Biochemist: The target is acyl carrier protein phosphodiesterase from Methanococcus.

Target sequence: MPNLYSHLVLSKIFLEKERLNVNENLDMNNFYFGACVPDIGYFSGIERKITHFYESNPEDLFENRTFFEKSFLKGYKLHIHLDNIWKYEIRLKNNISIEKNAKIYNYFDSFLENRFDVKIDSFKSYIFKGECKFLKKLNIEEDTCKNWKKTAFYTVSDFQLNEKYQKIIDSYLKILKIS

Starting binder: MNIDDFNLPPQPEDDDDYISVWIFVKEDVKNKKEILEKVEKILKENPELVPVISKGDKFLLVLIKKENYEKLKKLLQ

A model of the two together, with the target as the first chain:
Amino acid sequence: MPNLYSHLVLSKIFLEKERLNVNENLDMNNFYFGACVPDIGYFSGIERKITHFYESNPEDLFENRTFFEKSFLKGYKLHIHLDNIWKYEIRLKNNISIEKNAKIYNYFDSFLENRFDVKIDSFKSYIFKGECKFLKKLNIEEDTCKNWKKTAFYTVSDFQLNEKYQKIIDSYLKILKIS
Amino acid sequence: MNIDDFNLPPQPEDDDDYISVWIFVKEDVKNKKEILEKVEKILKENPELVPVISKGDKFLLVLIKKENYEKLKKLLQ
């Protein structure tokens, strides 16, 4: 599972690629909020099987009618998609231990910041403006969501090349078609 | 340090033997940054218990074996 920063940057890159092929309007606040909020379980204690929809689909729970709801759901589904690709195509196939996996996630943050020069702070306004009311369907109180927004950010570590981790990251980027 | 000053929600990892713990100081506690810096130092001195530490602006996220959750809490007392 990539970290908060990695999810935001990858979502930005996917959206930019998609706009080259499809002219789609999105509410950027709810799109980026949706793209990172499935990990709120680390803060709230809600089980990962619920937030990541192991046995169901997000569209069966969340409304998908308004412009804002569609934007939130698109980001949410993208988060789950990126997590599933990492798990099934990278971590399990390469027999990566959970300890090593956590270290690779921190490396991936630093790689993305160095490669694409996108700062985590550039996403803060989107996340703060994202609509906490959408999380009511997950039984997450609005105050919990607001507190998560205040506490979830961090400073991305300086990039230092690790050739072994880089090979793993390159495999993931190849699957995602990110150069 | 007083364990009652912290929130320590555990989150199961995909590996059944591990949990992640989001360590943050409760809202009404003073000197949160100083407290978290002390916690970070203690955790770094115990790498066998806490093999991975991720630092946020207002939290520490740690990966530990499930069996060691109570030992983690004792370190913070």

Structural biologist: All the structures and binding outcomes here are computed predictions, not measurements.

Biochemist: What happens when the binder takes E13->D, D14->N, D57->H and L61->E together?

Structural biologist: Binding is predicted to weaken sharply, with no reliable placement on the target. In the starting binder, our reference, loop residue D14 forms salt bridges with target K87 and R91, which neutral asparagine cannot do. E13 hydrogen-bonds to target Y42, L61 grazes it, and D57 pairs backbones with target F153. Any of the swaps could be responsible.

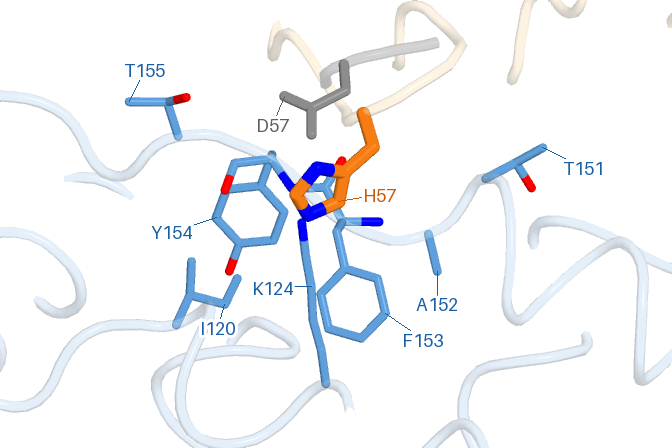
D57->H near target F153 and Y154, with the mutant laid onto the reference pose, the old side chain gray, the new one orange and target residues blue. The close-ups each come from a single predicted structure, whose polar contacts are dashed; the description keeps to bonds found in a majority of the models.

Biochemist: And S20->P alone?

Structural biologist: That is expected to hurt badly, leaving no trustworthy pose. S20, in the binder's first strand, rests against target Y42. Proline lacks a backbone NH and restricts the chain, so it probably disrupts the strand.

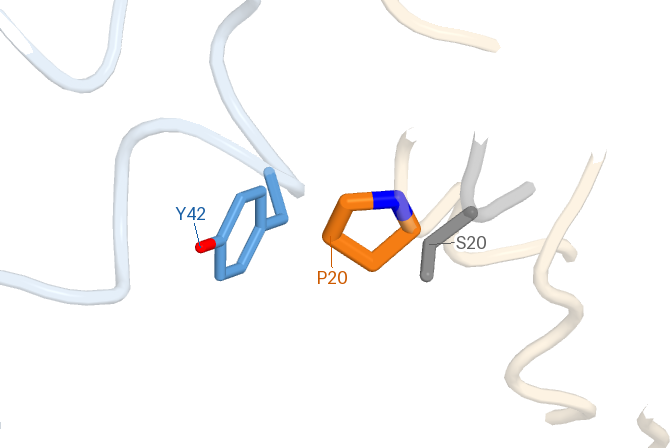
S20->P beside target Y42.

Biochemist: What about Q11->F with V52->E?

Structural biologist: Affinity is expected to fall steeply, and the complex is uncertain. Binder loop residue Q11 hydrogen-bonds to the backbone of target G41, I46 and R48, which phenylalanine's side chain cannot do. V52, in the second strand, touches target E99, A102 and K103, so glutamate there might be repelled by E99. The two effects can't be separated.

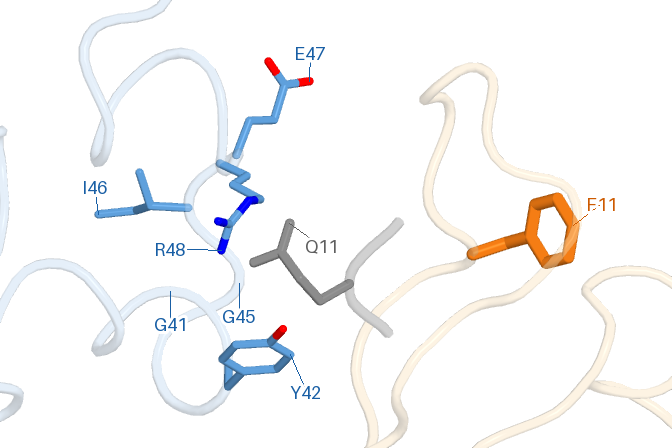
Q11->F near target G41, I46 and R48, with the mutant laid onto the reference pose.

Biochemist: How does Q11->Y fare?

Structural biologist: It is predicted to strengthen binding, and becomes the reference. Tyrosine keeps the hydrogen bonds to the backbone of target I46 and R48 while lying against G41, Y42, G45 and R48. Binder P12 also gains a backbone hydrogen bond to R48, and E13 a salt bridge. This site seems to suit a ring that can also hydrogen-bond.

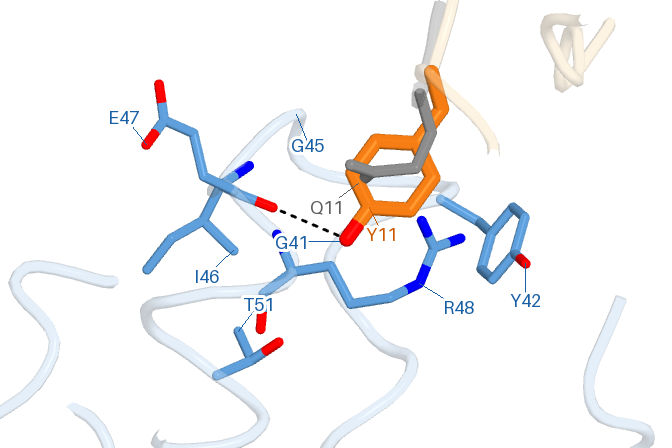
Q11->Y among target G41, Y42, G45, I46 and R48.

Biochemist: What do Y18->A and K55->E do?

Structural biologist: They are expected to hurt greatly, and no dependable pose emerges. Y18, in the binder's first strand, covers target I98 and E99 and hydrogen-bonds to E99, beyond alanine's reach. K55 only brushes target Y154, so losing the ring is the more obvious suspect, though the charge reversal may contribute.

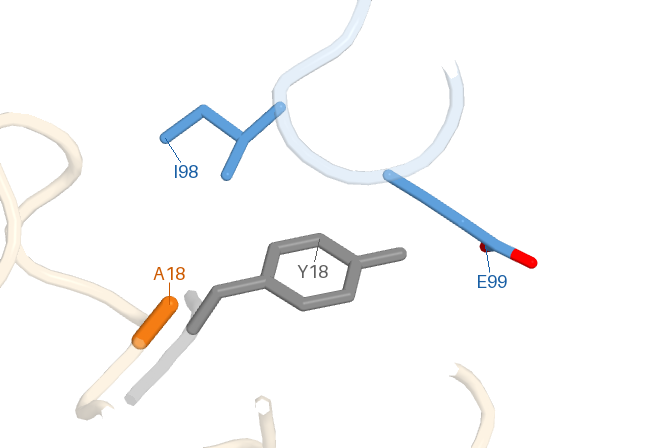
Y18->A opposite target I98 and E99.

Biochemist: Suppose we combine I3->T and W22->M.

Structural biologist: The pair is expected to enhance affinity, so both swaps enter the reference. In the first strand, methionine keeps tryptophan's contacts with target Y42 and F43 but loses A152. Binder F24 now reaches target T151, while Y11 and V52 shed some contacts. A flexible side chain may fit those aromatics better, but position 3, which stays off the target, could matter too.

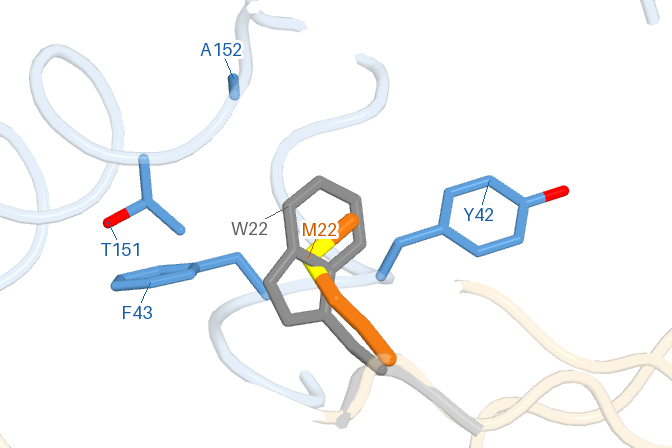
W22->M near target Y42, F43 and A152.

Biochemist: And K74->E?

Structural biologist: Predicted binding is essentially unchanged, so the reference stays. This position in the binder's second helix makes no lasting target contact with either charge, although V52 regains target K103.

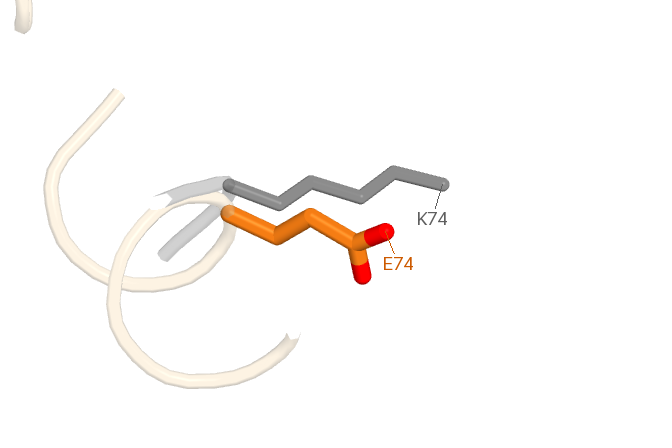
K74->E, with no target residue close enough to draw.

Biochemist: What comes of K58->R plus F59->N?

Structural biologist: Together they are predicted to weaken binding. F59, in the binder's third strand, lies across target T151, A152 and Y154; asparagine offers just a hydrogen bond to the T151 backbone. Arginine at 58 leaves T151 and only skims K150, and binder Y18 loses target E99. The polar bond probably cannot replace the ring's surface, though neither swap is isolated.

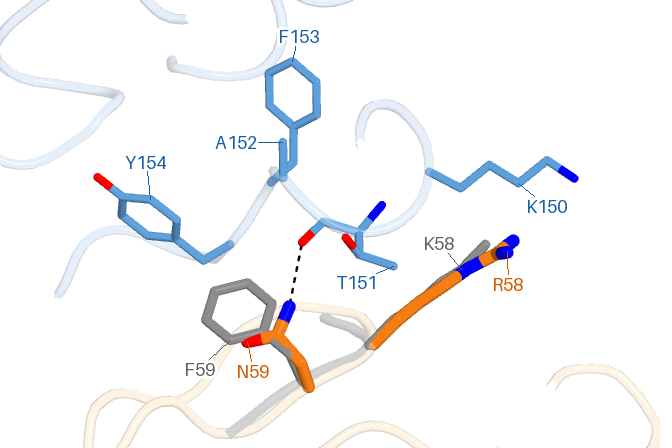
F59->N and K58->R beside target K150 through Y154.

Biochemist: How about D57->E and L61->A?

Structural biologist: These are expected to reduce affinity. Glutamate in the binder's loop keeps the backbone pairing with target F153 and reaches a salt bridge with K124, but also approaches negatively charged D121. Alanine gives up leucine's light touch on target Y42, and binder F59 loses target Y154. Repulsion or lost packing could outweigh the new bridge.

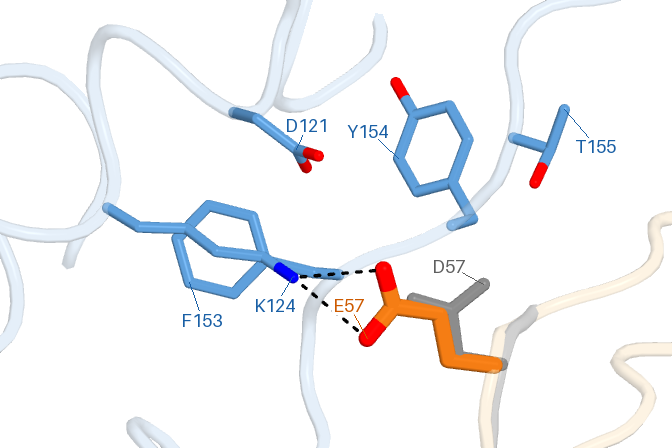
D57->E near target D121, K124 and F153.

Biochemist: What is the effect of F6->L, P12->E, F24->T and D28->G?

Structural biologist: The set is expected to help, and this mutant becomes the reference. The contacts don't readily explain why. All are binder loop positions: 6 and 28 stay off the target, 12 loses its backbone hydrogen bond to target R48, and 24 leaves target F43 and scarcely reaches T151. Binder Y11 regains target G45, and V52 regains A102 and K103, but E13 and D57 lose contacts. No single swap can take credit.

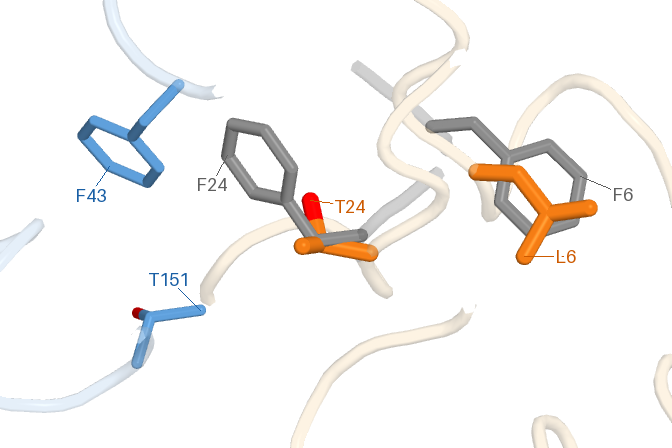
F24->T and F6->L, with target F43 and T151.

Biochemist: And Y11->W, D15->N, Y18->P and F59->L together?

Structural biologist: A large loss of affinity is predicted, with the binder in a different pose. Position 11 leaves the site around target R48, 15 leaves I98, and 18 leaves I98 and E99. Position 59 moves from target T151 through Y154 to target D60 and L61. Several anchors change at once, and proline may also distort the first strand.

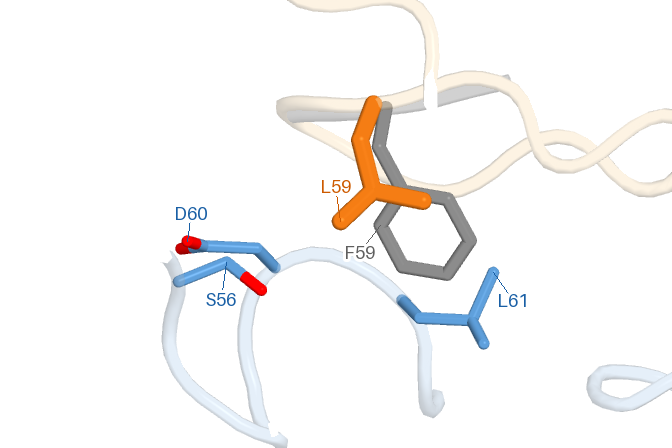
F59->L near target S56, D60 and L61, with the old binder laid onto the new pose.

Biochemist: What does L63->M do?

Structural biologist: It is predicted to weaken binding. This third-strand residue still touches target I98 but trades E99 for A102. Binder E13 loses I98, and D57 loses its backbone pairing with target F153. Branched leucine may seat the sheet better against that target helix.

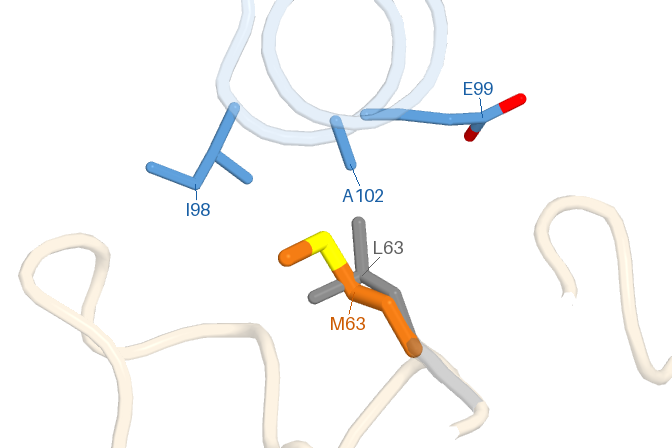
L63->M beside target I98, E99 and A102.

Biochemist: And K55->Q?

Structural biologist: That swap is expected to hurt. In the reference, second-strand K55 hydrogen-bonds through its backbone to target T155, whereas glutamine merely brushes Y154. Binder Y11 also loses target G45 and its hydrogen bonds to I46 and R48. Since glutamine offers the same backbone, the effect is probably indirect, through a shift in seating.

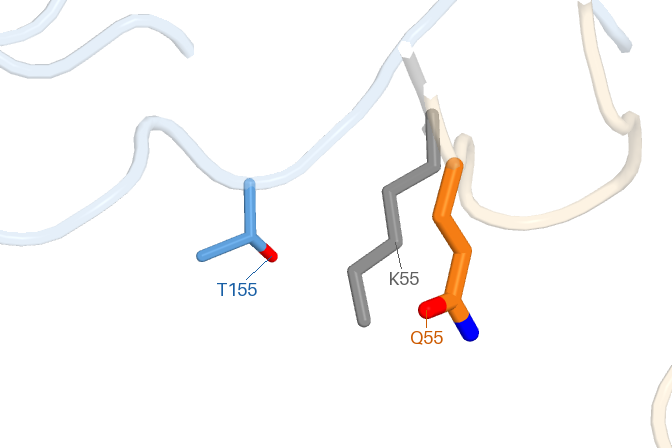
K55->Q next to target T155.

Biochemist: What about E13->Q with S54->Q?

Structural biologist: Affinity is expected to drop. Neutral Q13 hydrogen-bonds to target Y42 but gives up the R48 salt bridge and the I98 contact. Binder S54 hydrogen-bonds to target N106 and nestles against Y154; the longer glutamine only grazes them. Y11 again loses its hydrogen bonds. Either the missing charge or the added length could be responsible.

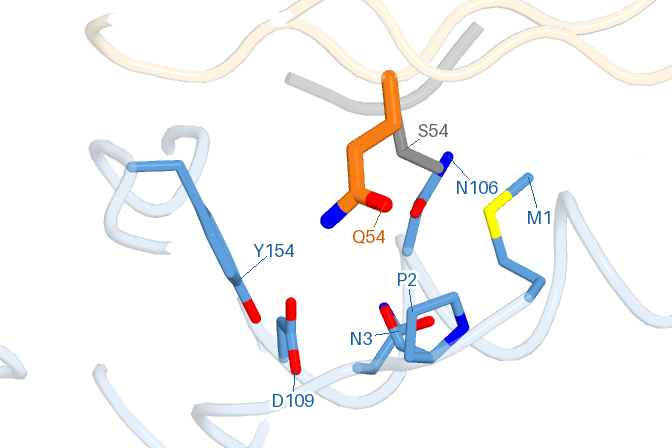
S54->Q near target N3, N106, D109 and Y154.

Biochemist: How does L61->R turn out?

Structural biologist: Weaker binding is predicted. Arginine in the third strand still touches target Y42, as leucine does, but adds no salt bridge. Binder E13 gains a hydrogen bond to Y42, while Y11 once more loses G45 and its hydrogen bonds. Leucine may fit best beside Y42, consistent with the glutamate and alanine mutants, although those carry other swaps.

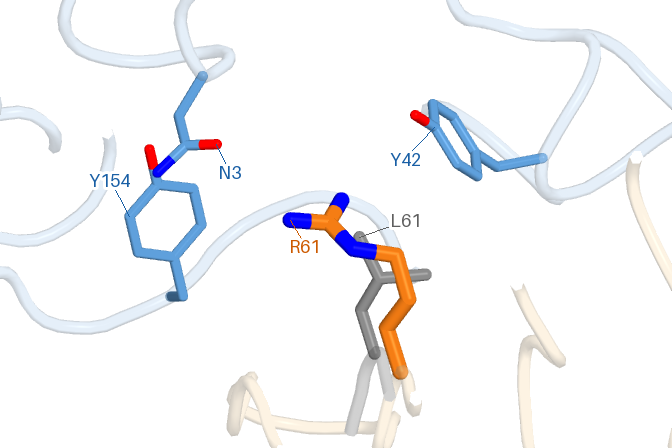
L61->R near target N3, Y42 and Y154.

Biochemist: Which design is best overall?

Structural biologist: The one carrying I3->T, F6->L, Q11->Y, P12->E, W22->M, F24->T and D28->G. It is predicted to bind far more strongly than the start, with a confidently modelled interface.

Final binder: MNTDDLNLPPYEEDDDDYISVMITVKEGVKNKKEILEKVEKILKENPELVPVISKGDKFLLVLIKKENYEKLKKLLQ

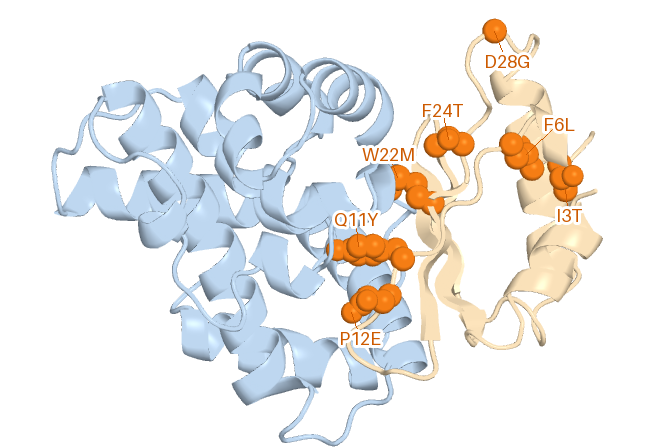
The final complex, with the target pale blue, the binder pale orange and side chains that differ from the start as orange spheres.

Biochemist: So what does this target want from a binder?

Structural biologist: The predictions favor a hydrogen-bonding aromatic at binder position 11, against the backbone of target I46 and R48. Tyrosine there is the only gain traced to a single swap. The favored design follows it with acidic residues, E13 for target R48 and D14 for K87 and R91.

On the binder's sheet, the predictions favor largely hydrophobic surfaces: Y18, V52 and L63 against the target helix around I98 and E99, M22 and L61 by target Y42, and aromatic F59 over target T151 through Y154. Small S20 and S54 suit target Y42 and N106, while K55 and D57 pair backbones with target T155 and F153.

They disfavor proline in the first strand, methionine at 63, glutamine at 55 and arginine at 61. With less certainty, because those swaps come in groups, they also argue against removing the rings at 18 and 59, neutralizing the acidic loop, lengthening S54, or placing acids near target E99 and D121.